Tuning a minibinder against phospholipase A2

The target is mammalian phospholipase A2: MKTLLLLAVTMAIGLLQVHGTMADFQKMIKFTTGKEPLTSYGFYGCHCGAGSRGTPKDATDWCCRAHDCCYENLKKRGCRTTFQSYNFIFQRGQIVCGDQDFCKRRLCQCDKTAADCLDRNRRTYNKNLQYYNNLLCFGSAPKC

The starting design is a helical minibinder of 81 residues: NEEVEKHLDPMQQLAERVKAGDDEAALLLAFTAVHFKKKNPKLSERAKRLLADIKSVVEKVAAKMPEDEAATYREYLKELD

The two are predicted to dock like this:
């Protein structure tokens, strides 16, 4: 009971103040890939994390480019992204986005699609790209 | 020690991008800095200086944000104190 209460309080705090969609997305990545989300994908290639320039380096990096595009589309539609929390569950090995308002549902779907994409490409994860120097990311990003 | 250094370099690069005006990178910068501090209770002098610099950088970005977003940054900044 105390352990379950601590987990619930931690998740609620993350939803309310400090974490937003970043915490939700990291839970999804951990669930699907088994990798530590921040260290494995926070600085990967040209597009995973804060990267925004150059041709994606590999399939994993393309997952992140597509995720960036998903967020850009939501921003253009007036949706909050980075600071927005949403509802989801893990069910039978799947991420299931809950029934919720348009922006939250679509944001959840952006994150789910990316987490599933990262998992599908786990076998070609390249450790040499884990902490990639983004100064080596030349040119503009591919068009969404 | 080598793994710790591998994490400091990208945090430093990200901090430089935020200083140069990439405000959208600031939340990841704040989050990774807090995560790093929690994972490394004994900080090298380089790490201490970098985290202090990151705190300053994030404070400047938070000052530009709407209140609800600024509040999120303030929670991260509290963790960096």
């Amino acid at each position: 009971m105390k352990t379950l209460l601590l987990l619930a309080v931690t998740m609620a705090i993350g939803l309310l103040q400090v974490h937003g969609t970043m915490a939700d997305f990291q839970k999804m990545i951990k669930f699907t890939t088994g990798k530590e989300p921040l260290t494995s994908y926070g600085f990967y290639g040209c597009h995973c994390g804060a990267g925004s320039r150059g041709t994606p380096k590999d399939a994993t990096d393309w997952c992140c480019r597509a995720h960036d595009c998903c967020y850009e589309n939501l921003k253009k539609r007036g949706c909050r992204t980075t600071f927005q929390s949403y509802n989801f569950i893990f069910q039978r090995g799947q991420i299931v986005c809950g029934d919720q308002d348009f922006c939250k549902r679509r944001l959840c779907q952006c994150d789910k699609t990316a987490a599933d994409c990262l998992d599908r490409n786990r076998r070609t994860y390249n450790k040499n790209l884990q902490y990639y120097n983004n100064l080596l990311c030349f040119g503009s990003a591919p068009k969404c | 020690n080598e793994e710790v250094e591998k994490h400091l370099d990208p945090m430093q690069q990200l901090a430089e991008r935020v200083k140069a005006g990439d405000d959208e990178a600031a939340l990841l910068l704040a989050f990774t800095a807090v995560h790093f501090k929690k994972k490394n209770p004994k900080l090298s002098e380089r790490a201490k200086r970098l985290l202090a610099d990151i705190k300053s950088v994030v404070e400047k970005v938070a000052a530009k944000m709407p209140e609800d977003e600024a509040a999120t940054y303030r929670e991260y900044l509290k963790e960096l104190d």

The site on the target combines helices and loops. Its helical residues Val18, Met22 and Leu38 offer nonpolar surface, as do the loop residues Phe43, Ala50, Phe83 and Tyr131, while Lys75 and Arg80 supply positive charge. The binder lays helix 1 along the target's Phe43 and Tyr131, helix 2 across Met22, Leu38 and Ala50, and helix 4 against Val18 and Phe83. All the structures and binding effects described here are computed, and none is measured.

1. What happens with T32M and H35W? Both positions are on binder helix 2, where Thr32 touches the target's Leu38 and Phe43, and His35 touches Leu38. Prediction: the variant is predicted to bind worse than the starting design. Met32 adds a contact with the target's Gly42 and Trp35 with Thr39, but the binder's Leu14 loses Phe43 and its Leu28 loses Ala50. The larger side chains may gain their reach at the expense of neighboring packing.

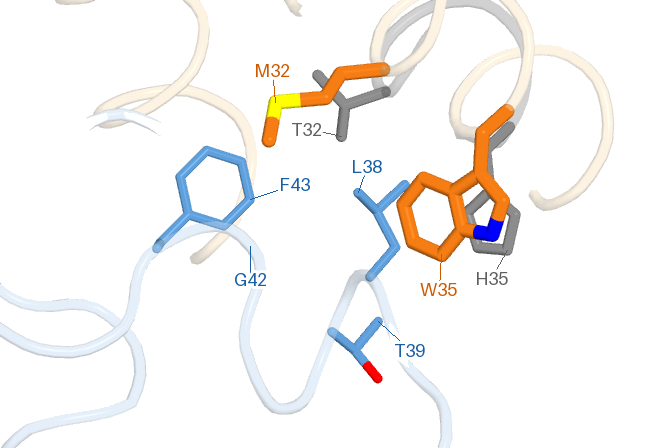
T32M and H35W, with old side chains in gray, new ones in orange and the target's Leu38, Thr39, Gly42 and Phe43 in blue. In every panel, a dashed line is a polar contact in that particular model; the text follows the consensus of the predictions, so the two can differ.

2. How do T32V and T72V fare? Thr32 meets the target's Leu38 and Phe43, while Thr72 on helix 4 meets Val18 and Phe83. Prediction: the pair is predicted to destabilize the complex, so the starting design stays. Val32 keeps the same partners, and Val72 trades the target's Val18 for His19. Valine resembles threonine in shape but lacks its hydroxyl, which may matter at either position, though the contacts give no clear explanation.

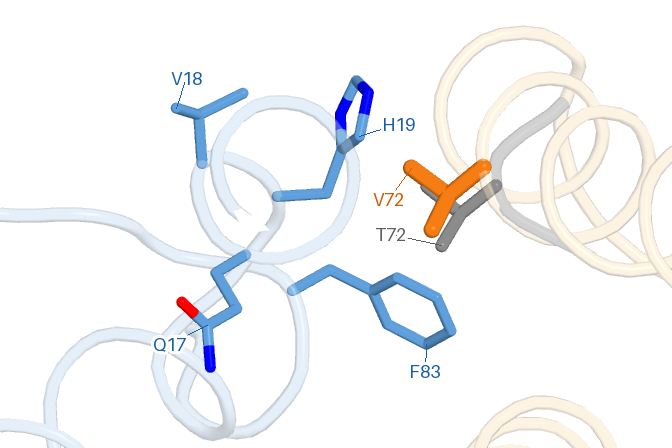
T72V beside the target's Gln17, Val18, His19 and Phe83.

3. What does L28D do? Leu28, on helix 2, rests against the target's Gly49 and Ala50. Prediction: this variant is predicted to bind far worse, and it cannot be placed reliably on the target. Aspartate is short and charged, so the likely cost is stripping water from a carboxylate at a largely nonpolar patch.

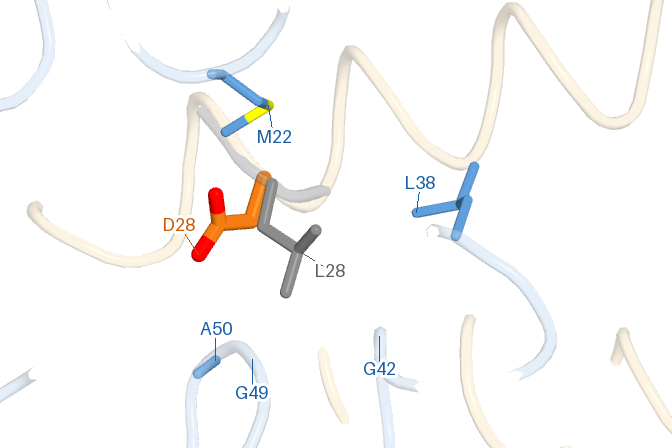
L28D laid onto the earlier design's pose, with the target's Met22, Leu38, Gly42, Gly49 and Ala50.

4. What about L28F? The same leucine, lying against the target's Gly49 and Ala50, becomes an aromatic residue. Prediction: the change is predicted to stabilize the complex, and it is carried forward in the best design so far. Phe28 keeps both partners and also reaches the target's Leu38, Gly42 and Phe43. This broader packing probably outweighs the losses elsewhere, which include the salt bridge from the binder's Glu24 to the target's Lys75.

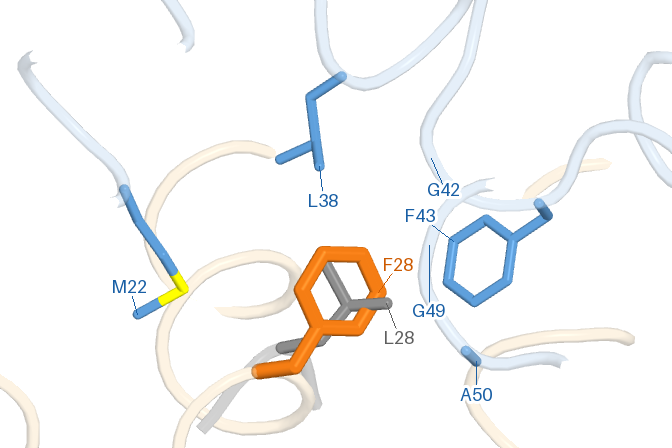
L28F among the target's Leu38, Gly42, Phe43, Gly49 and Ala50.

5. How does F28I compare? Phe28 spans the target's Leu38, Gly42, Phe43, Gly49 and Ala50. Prediction: with isoleucine, the design is predicted to bind far worse than the best design so far. No dependable binding arrangement emerges. Since leucine is the same size and is tolerated, shape may be the issue: isoleucine branches right next to the backbone, which restricts how it can sit on a helix.

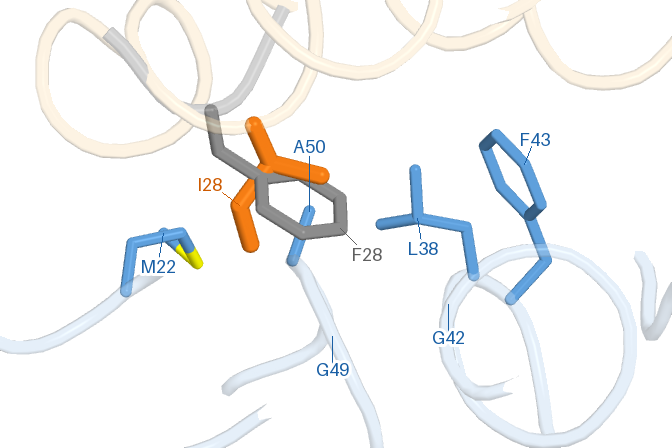
F28I with the target's Met22, Leu38, Phe43 and Ala50.

6. What follows from F28R and E79W? Phe28 covers the target's patch around Phe43 and Ala50, whereas Glu79 on helix 4 has no lasting contact with the target. Prediction: together they are predicted to destabilize the complex severely, and Phe28 stays. The variant's position on the target is uncertain. A charge at position 28 is a plausible cause, as with aspartate, although Trp79 may contribute.

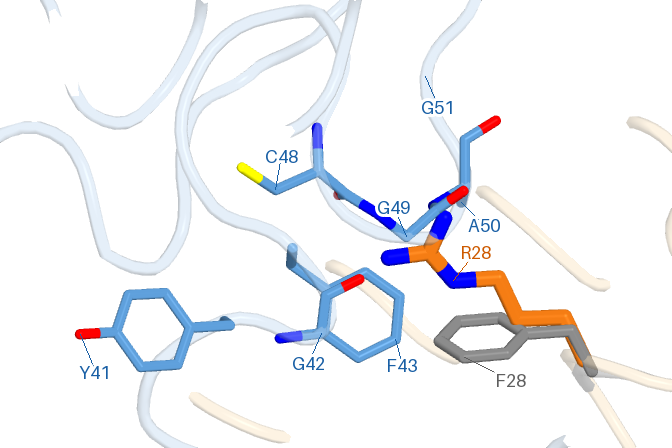
F28R laid onto the earlier design's pose, near the target's Gly42, Phe43, Gly49 and Ala50.

7. What is the effect of P10S? Pro10 sits in helix 1, against the target's Phe43 and Tyr131. Prediction: the serine variant is predicted to bind better and becomes the best design so far. Ser10 touches only Phe43, but the binder's Glu3 now hydrogen-bonds to the target's Gln130 and leans on Tyr131. Proline cannot donate a backbone hydrogen bond, so replacing it may let the helix settle more comfortably along the target.

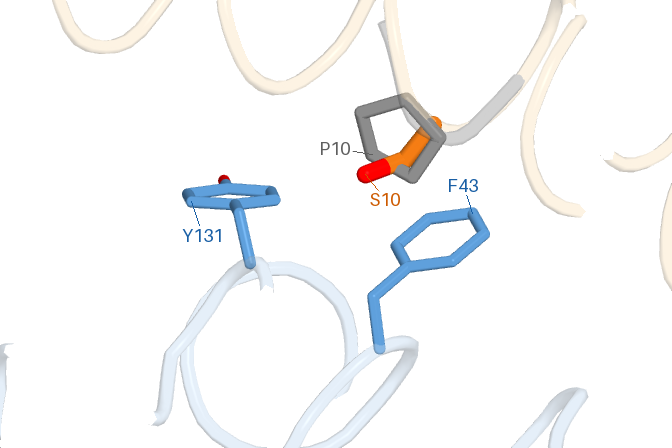
P10S next to the target's Phe43 and Tyr131.

8. Where do E3M and F31W lead? Glu3 on helix 1 engages the target's Gln130 and Tyr131, and Phe31 on helix 2 touches Met22, Gln26 and Leu38. Prediction: the variant is predicted to bind about as well, and neither change is kept. Met3 retains its neighbors without the hydrogen bond, while Trp31 adds the target's Ala23. The effects may cancel, or both may be small.

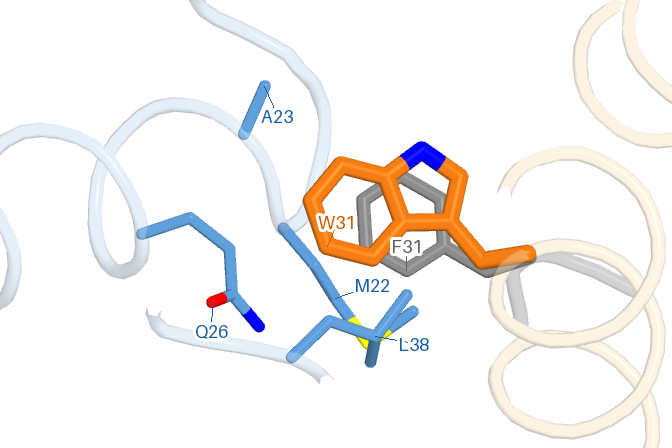
F31W beside the target's Met22, Ala23, Gln26 and Leu38.

9. What do T32F and D68W do together? Thr32 lies against the target's Leu38 and Phe43, and Asp68 on helix 4 forms a salt bridge with Arg80. Prediction: this pair is predicted to bind far worse and is dropped. Trp68 still touches Arg80 but cannot pair with its charge. Phe32 gains the target's Gly42, while the binder's Phe28 loses Leu38 and Phe43. Both the missing salt bridge and competition between neighboring rings could be responsible.

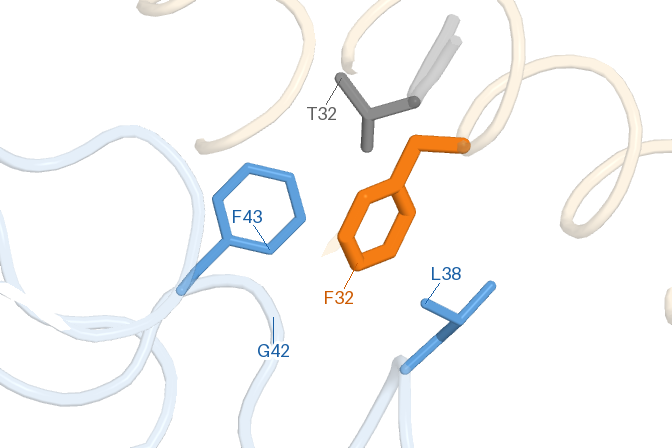
T32F with the target's Leu38, Gly42 and Phe43.

10. How does the design respond to Q13L and F31M? Gln13 on helix 1 only grazes the target's Asn133 and Asn134, and Phe31 contacts Met22, Gln26 and Leu38. Prediction: the changes are predicted to stabilize the complex, and both join the best design so far. Leu13 settles against the target's Asn133 and Leu135, while Met31 keeps just Met22. The binder's Leu14 also regains Phe43. The new nonpolar packing along helix 1 is a plausible reason, but neither change is tested alone.

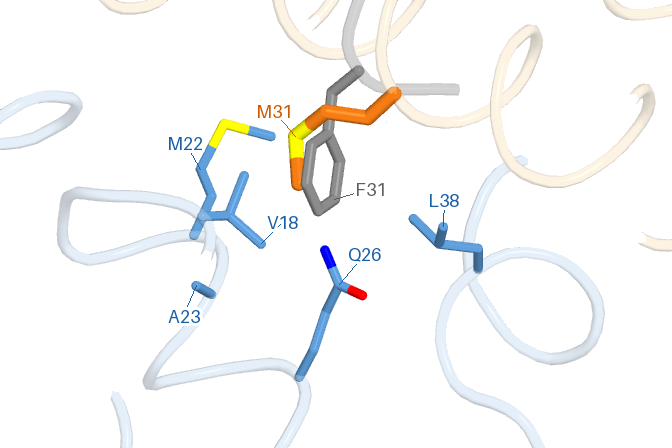
F31M near the target's Met22, Ala23, Gln26 and Leu38.

11. What comes of F28Y and T32I? Phe28 now touches the target's Met22, Leu38, Gly42, Phe43 and Ala50, and Thr32 touches Phe43. Prediction: the variant is predicted to bind worse. Tyr28 picks up the target's Gly49 but gives up Leu38, Gly42 and Phe43, while Ile32 meets Leu38 and Phe43. The added hydroxyl, the larger neighbor at position 32, or both may push the ring aside.

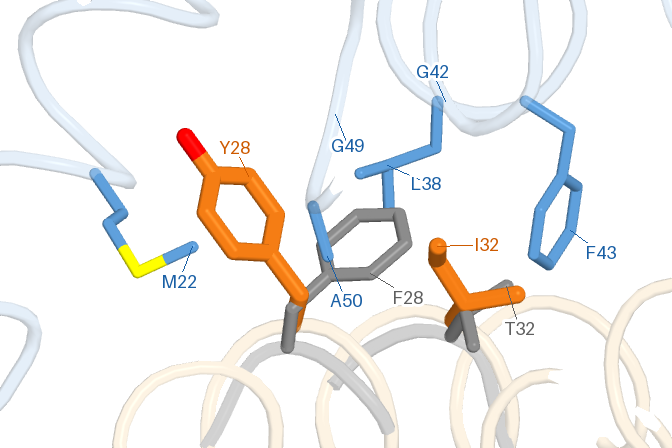
F28Y and T32I with the target's Met22, Leu38, Phe43, Gly49 and Ala50.

12. What happens on helix 4 with E69L and Y73W? Glu69 makes a salt bridge with the target's Arg80, and both Glu69 and Tyr73 rest on its Phe83. Prediction: these changes are predicted to destabilize the complex. The binder shifts, leaving Leu69 just brushing the target's Gln17 and Trp73 without a regular partner. The binder's Asp68 also loses Arg80, and its Thr72 loses Phe83, which suggests that this group of contacts holds helix 4 in place.

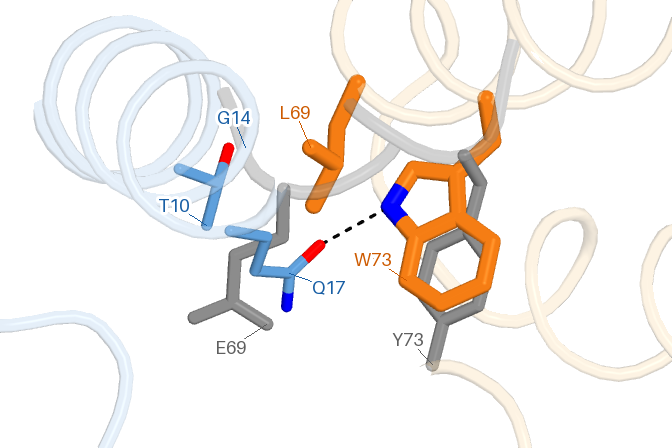
E69L and Y73W, with the old binder laid onto the new pose, near the target's Thr10, Gly14 and Gln17.

13. How does T32F fare alongside Y76R? Thr32 contacts the target's Phe43, and Tyr76 on helix 4 covers Val18. Prediction: the combination is predicted to bind worse. Phe32 spreads over the target's Leu38, Gly42 and Phe43 as the binder's Phe28 loses Leu38 and Gly42, again suggesting competition for one surface. Arg76 hardly reaches Val18, a nonpolar residue with little to offer a charge.

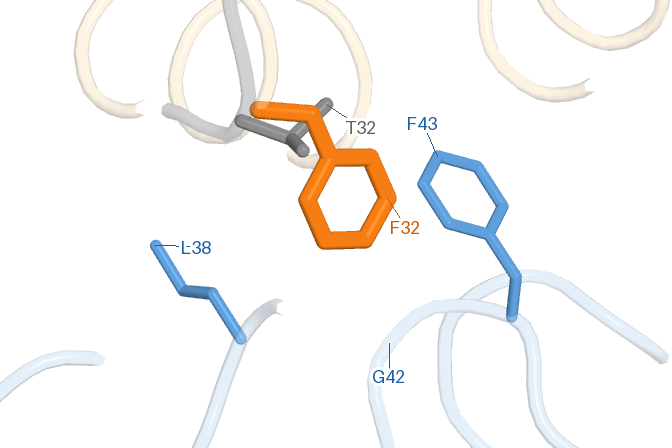
T32F beside the target's Leu38, Gly42 and Phe43.

14. What is the result of S10P and H35E? Ser10 touches the target's Phe43, and His35 lies against Glu36 and Leu38. Prediction: the pair is predicted to destabilize the complex, so Ser10 and His35 stay. Glu35 puts a negative charge close to the target's Glu36, where repulsion is likely. Pro10 regains the target's Tyr131 as the binder's Glu3 loses it, and variant 7 suggests that proline carries a cost of its own.

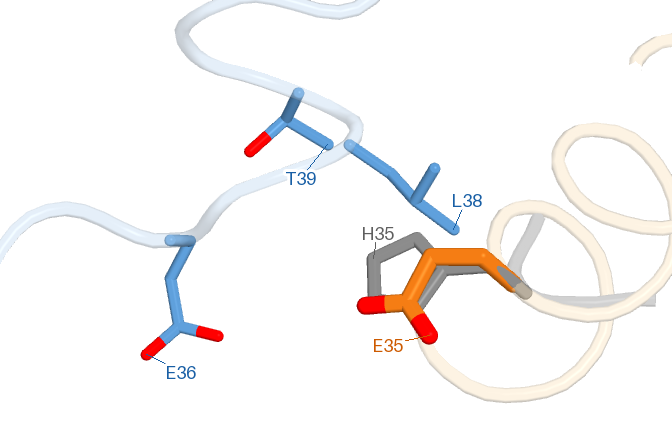
H35E with the target's Glu36, Leu38 and Thr39.

15. What do L13K and L14K do to helix 1? Leu13 sits on the target's Asn133 and Leu135, and Leu14 on Phe43 and Ala50. Prediction: with both lysines, the design is predicted to bind worse. Lys13 loses Leu135, while Lys14 keeps the same partners. Lysine's carbon chain can imitate some of leucine's packing, but its charged tip probably suits these nonpolar neighbors poorly.

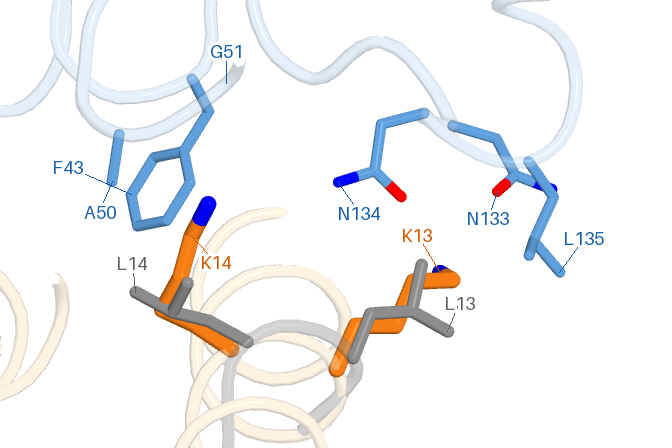
L13K and L14K near the target's Phe43, Ala50, Asn133 and Leu135.

16. What about A25H? Ala25, on helix 2, makes no consistent contact with the target. Prediction: binding is predicted to be essentially unchanged, and alanine stays. His25 reaches the target's Ala50, but this extra touch apparently adds too little to matter.

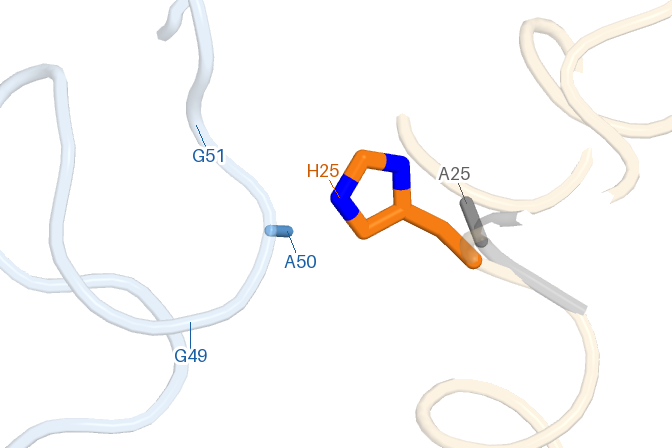
A25H beside the target's Gly49, Ala50 and Gly51.

17. How do L14P and F28Q play out? Both original residues touch the target's Phe43 and Ala50, and Phe28 also meets Met22, Leu38 and Gly42. Prediction: the variant is predicted to bind far worse, with no trustworthy placement on the target. Proline may disrupt helix 1, and glutamine brings a polar amide to a nonpolar patch. Their separate shares are unknown.

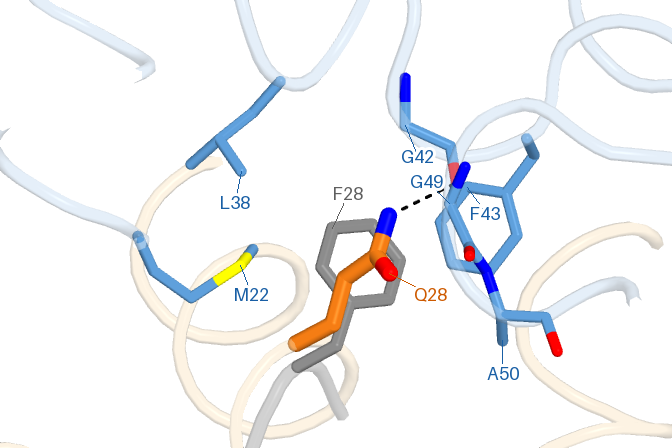
F28Q with the target's Met22, Leu38, Gly42, Phe43 and Ala50.

18. What is the effect of K6L? Lys6, on helix 1, lies along the target's Tyr131. Prediction: the complex is predicted to be about equally stable, and the change is not kept. Leu6 touches the same ring, which suggests that this contact depends on the carbon chain more than on the charge.

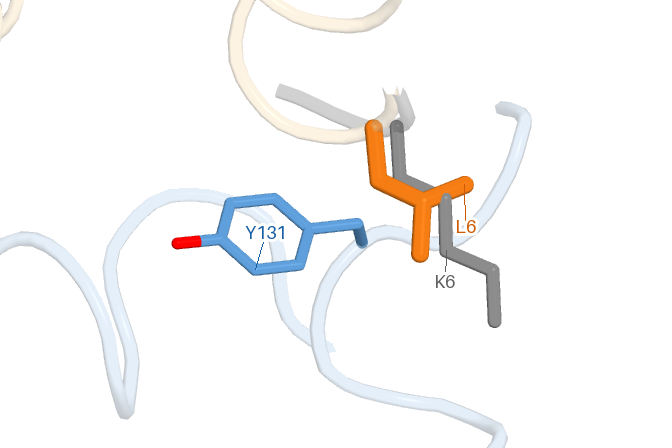
K6L next to the target's Tyr131.

19. What happens with F28L and Y73L? Phe28 contacts the target's Met22, Leu38, Gly42, Phe43 and Ala50, and Tyr73 contacts Phe83. Prediction: the variant is predicted to bind better, and both changes are kept. Leu28 touches only the target's Gly49, and Leu73 stays on Phe83. Elsewhere, the binder's Arg17 gains a hydrogen bond to the target's Ser52, its Leu27 reaches Thr82, and its Met31 reaches Ala23. The smaller side chains may let the binder seat differently. Variant 4 favors phenylalanine over leucine in an earlier setting, so this gain could come from Leu73 or depend on the changes made in between.

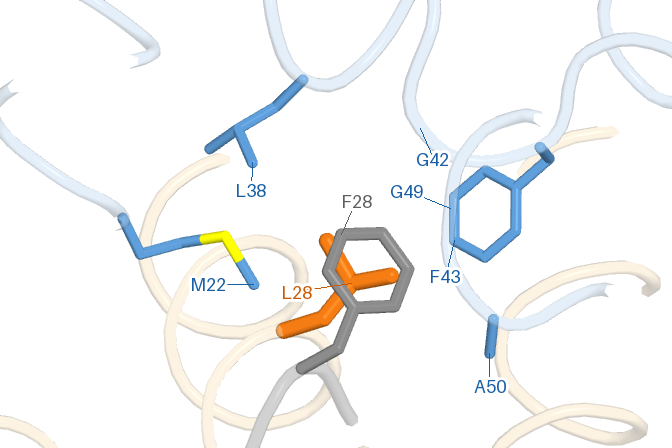
F28L among the target's Met22, Leu38, Phe43, Gly49 and Ala50.

The best design overall is variant 19: NEEVEKHLDSMQLLAERVKAGDDEAALLLAMTAVHFKKKNPKLSERAKRLLADIKSVVEKVAAKMPEDEAATLREYLKELD

It differs from the starting design by P10S, Q13L, F31M and Y73L, with position 28 back at leucine. It is predicted to bind far better than the start, and its interface is modelled with confidence.

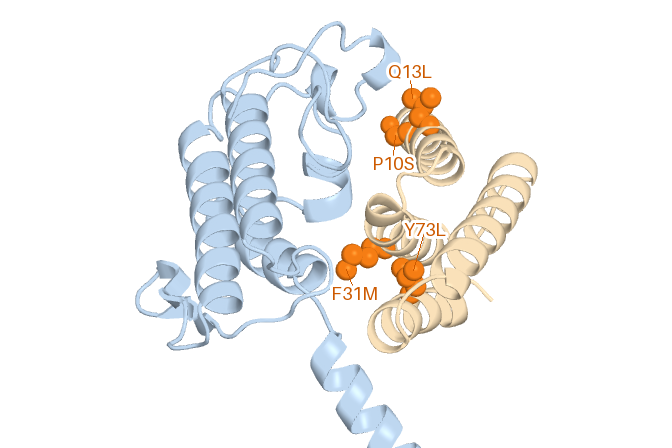
The whole final complex, with the target in pale blue, the binder in pale orange and side chains that differ from the start as orange spheres.

What does this target want from a binder? On helix 2, the predictions favor leucine or phenylalanine at position 28, facing the target's loop at Gly49 and Ala50. Aspartate and isoleucine each fare very poorly there, as do the paired variants carrying arginine or glutamine. Nearby, the favored design has Met31 against the target's Met22 and a small Thr32 against Phe43. Every variant that replaces Thr32 is predicted to bind worse, although each also carries a second change.

Along helix 1, the predictions favor serine over proline at position 10, and leucines at 13 and 14 to meet the target's Leu135 and Phe43. On helix 4, they favor acidic residues at 68 and 69 to pair with the target's Arg80, with Thr72 and Leu73 against its Phe83.

The choices to avoid, by these predictions, are charges on the nonpolar patches, an acid facing the target's Glu36, and bulk that crowds a neighbor. A side chain that touches more of the target is no guarantee of better predicted binding, so each change is best judged by what happens across the whole interface.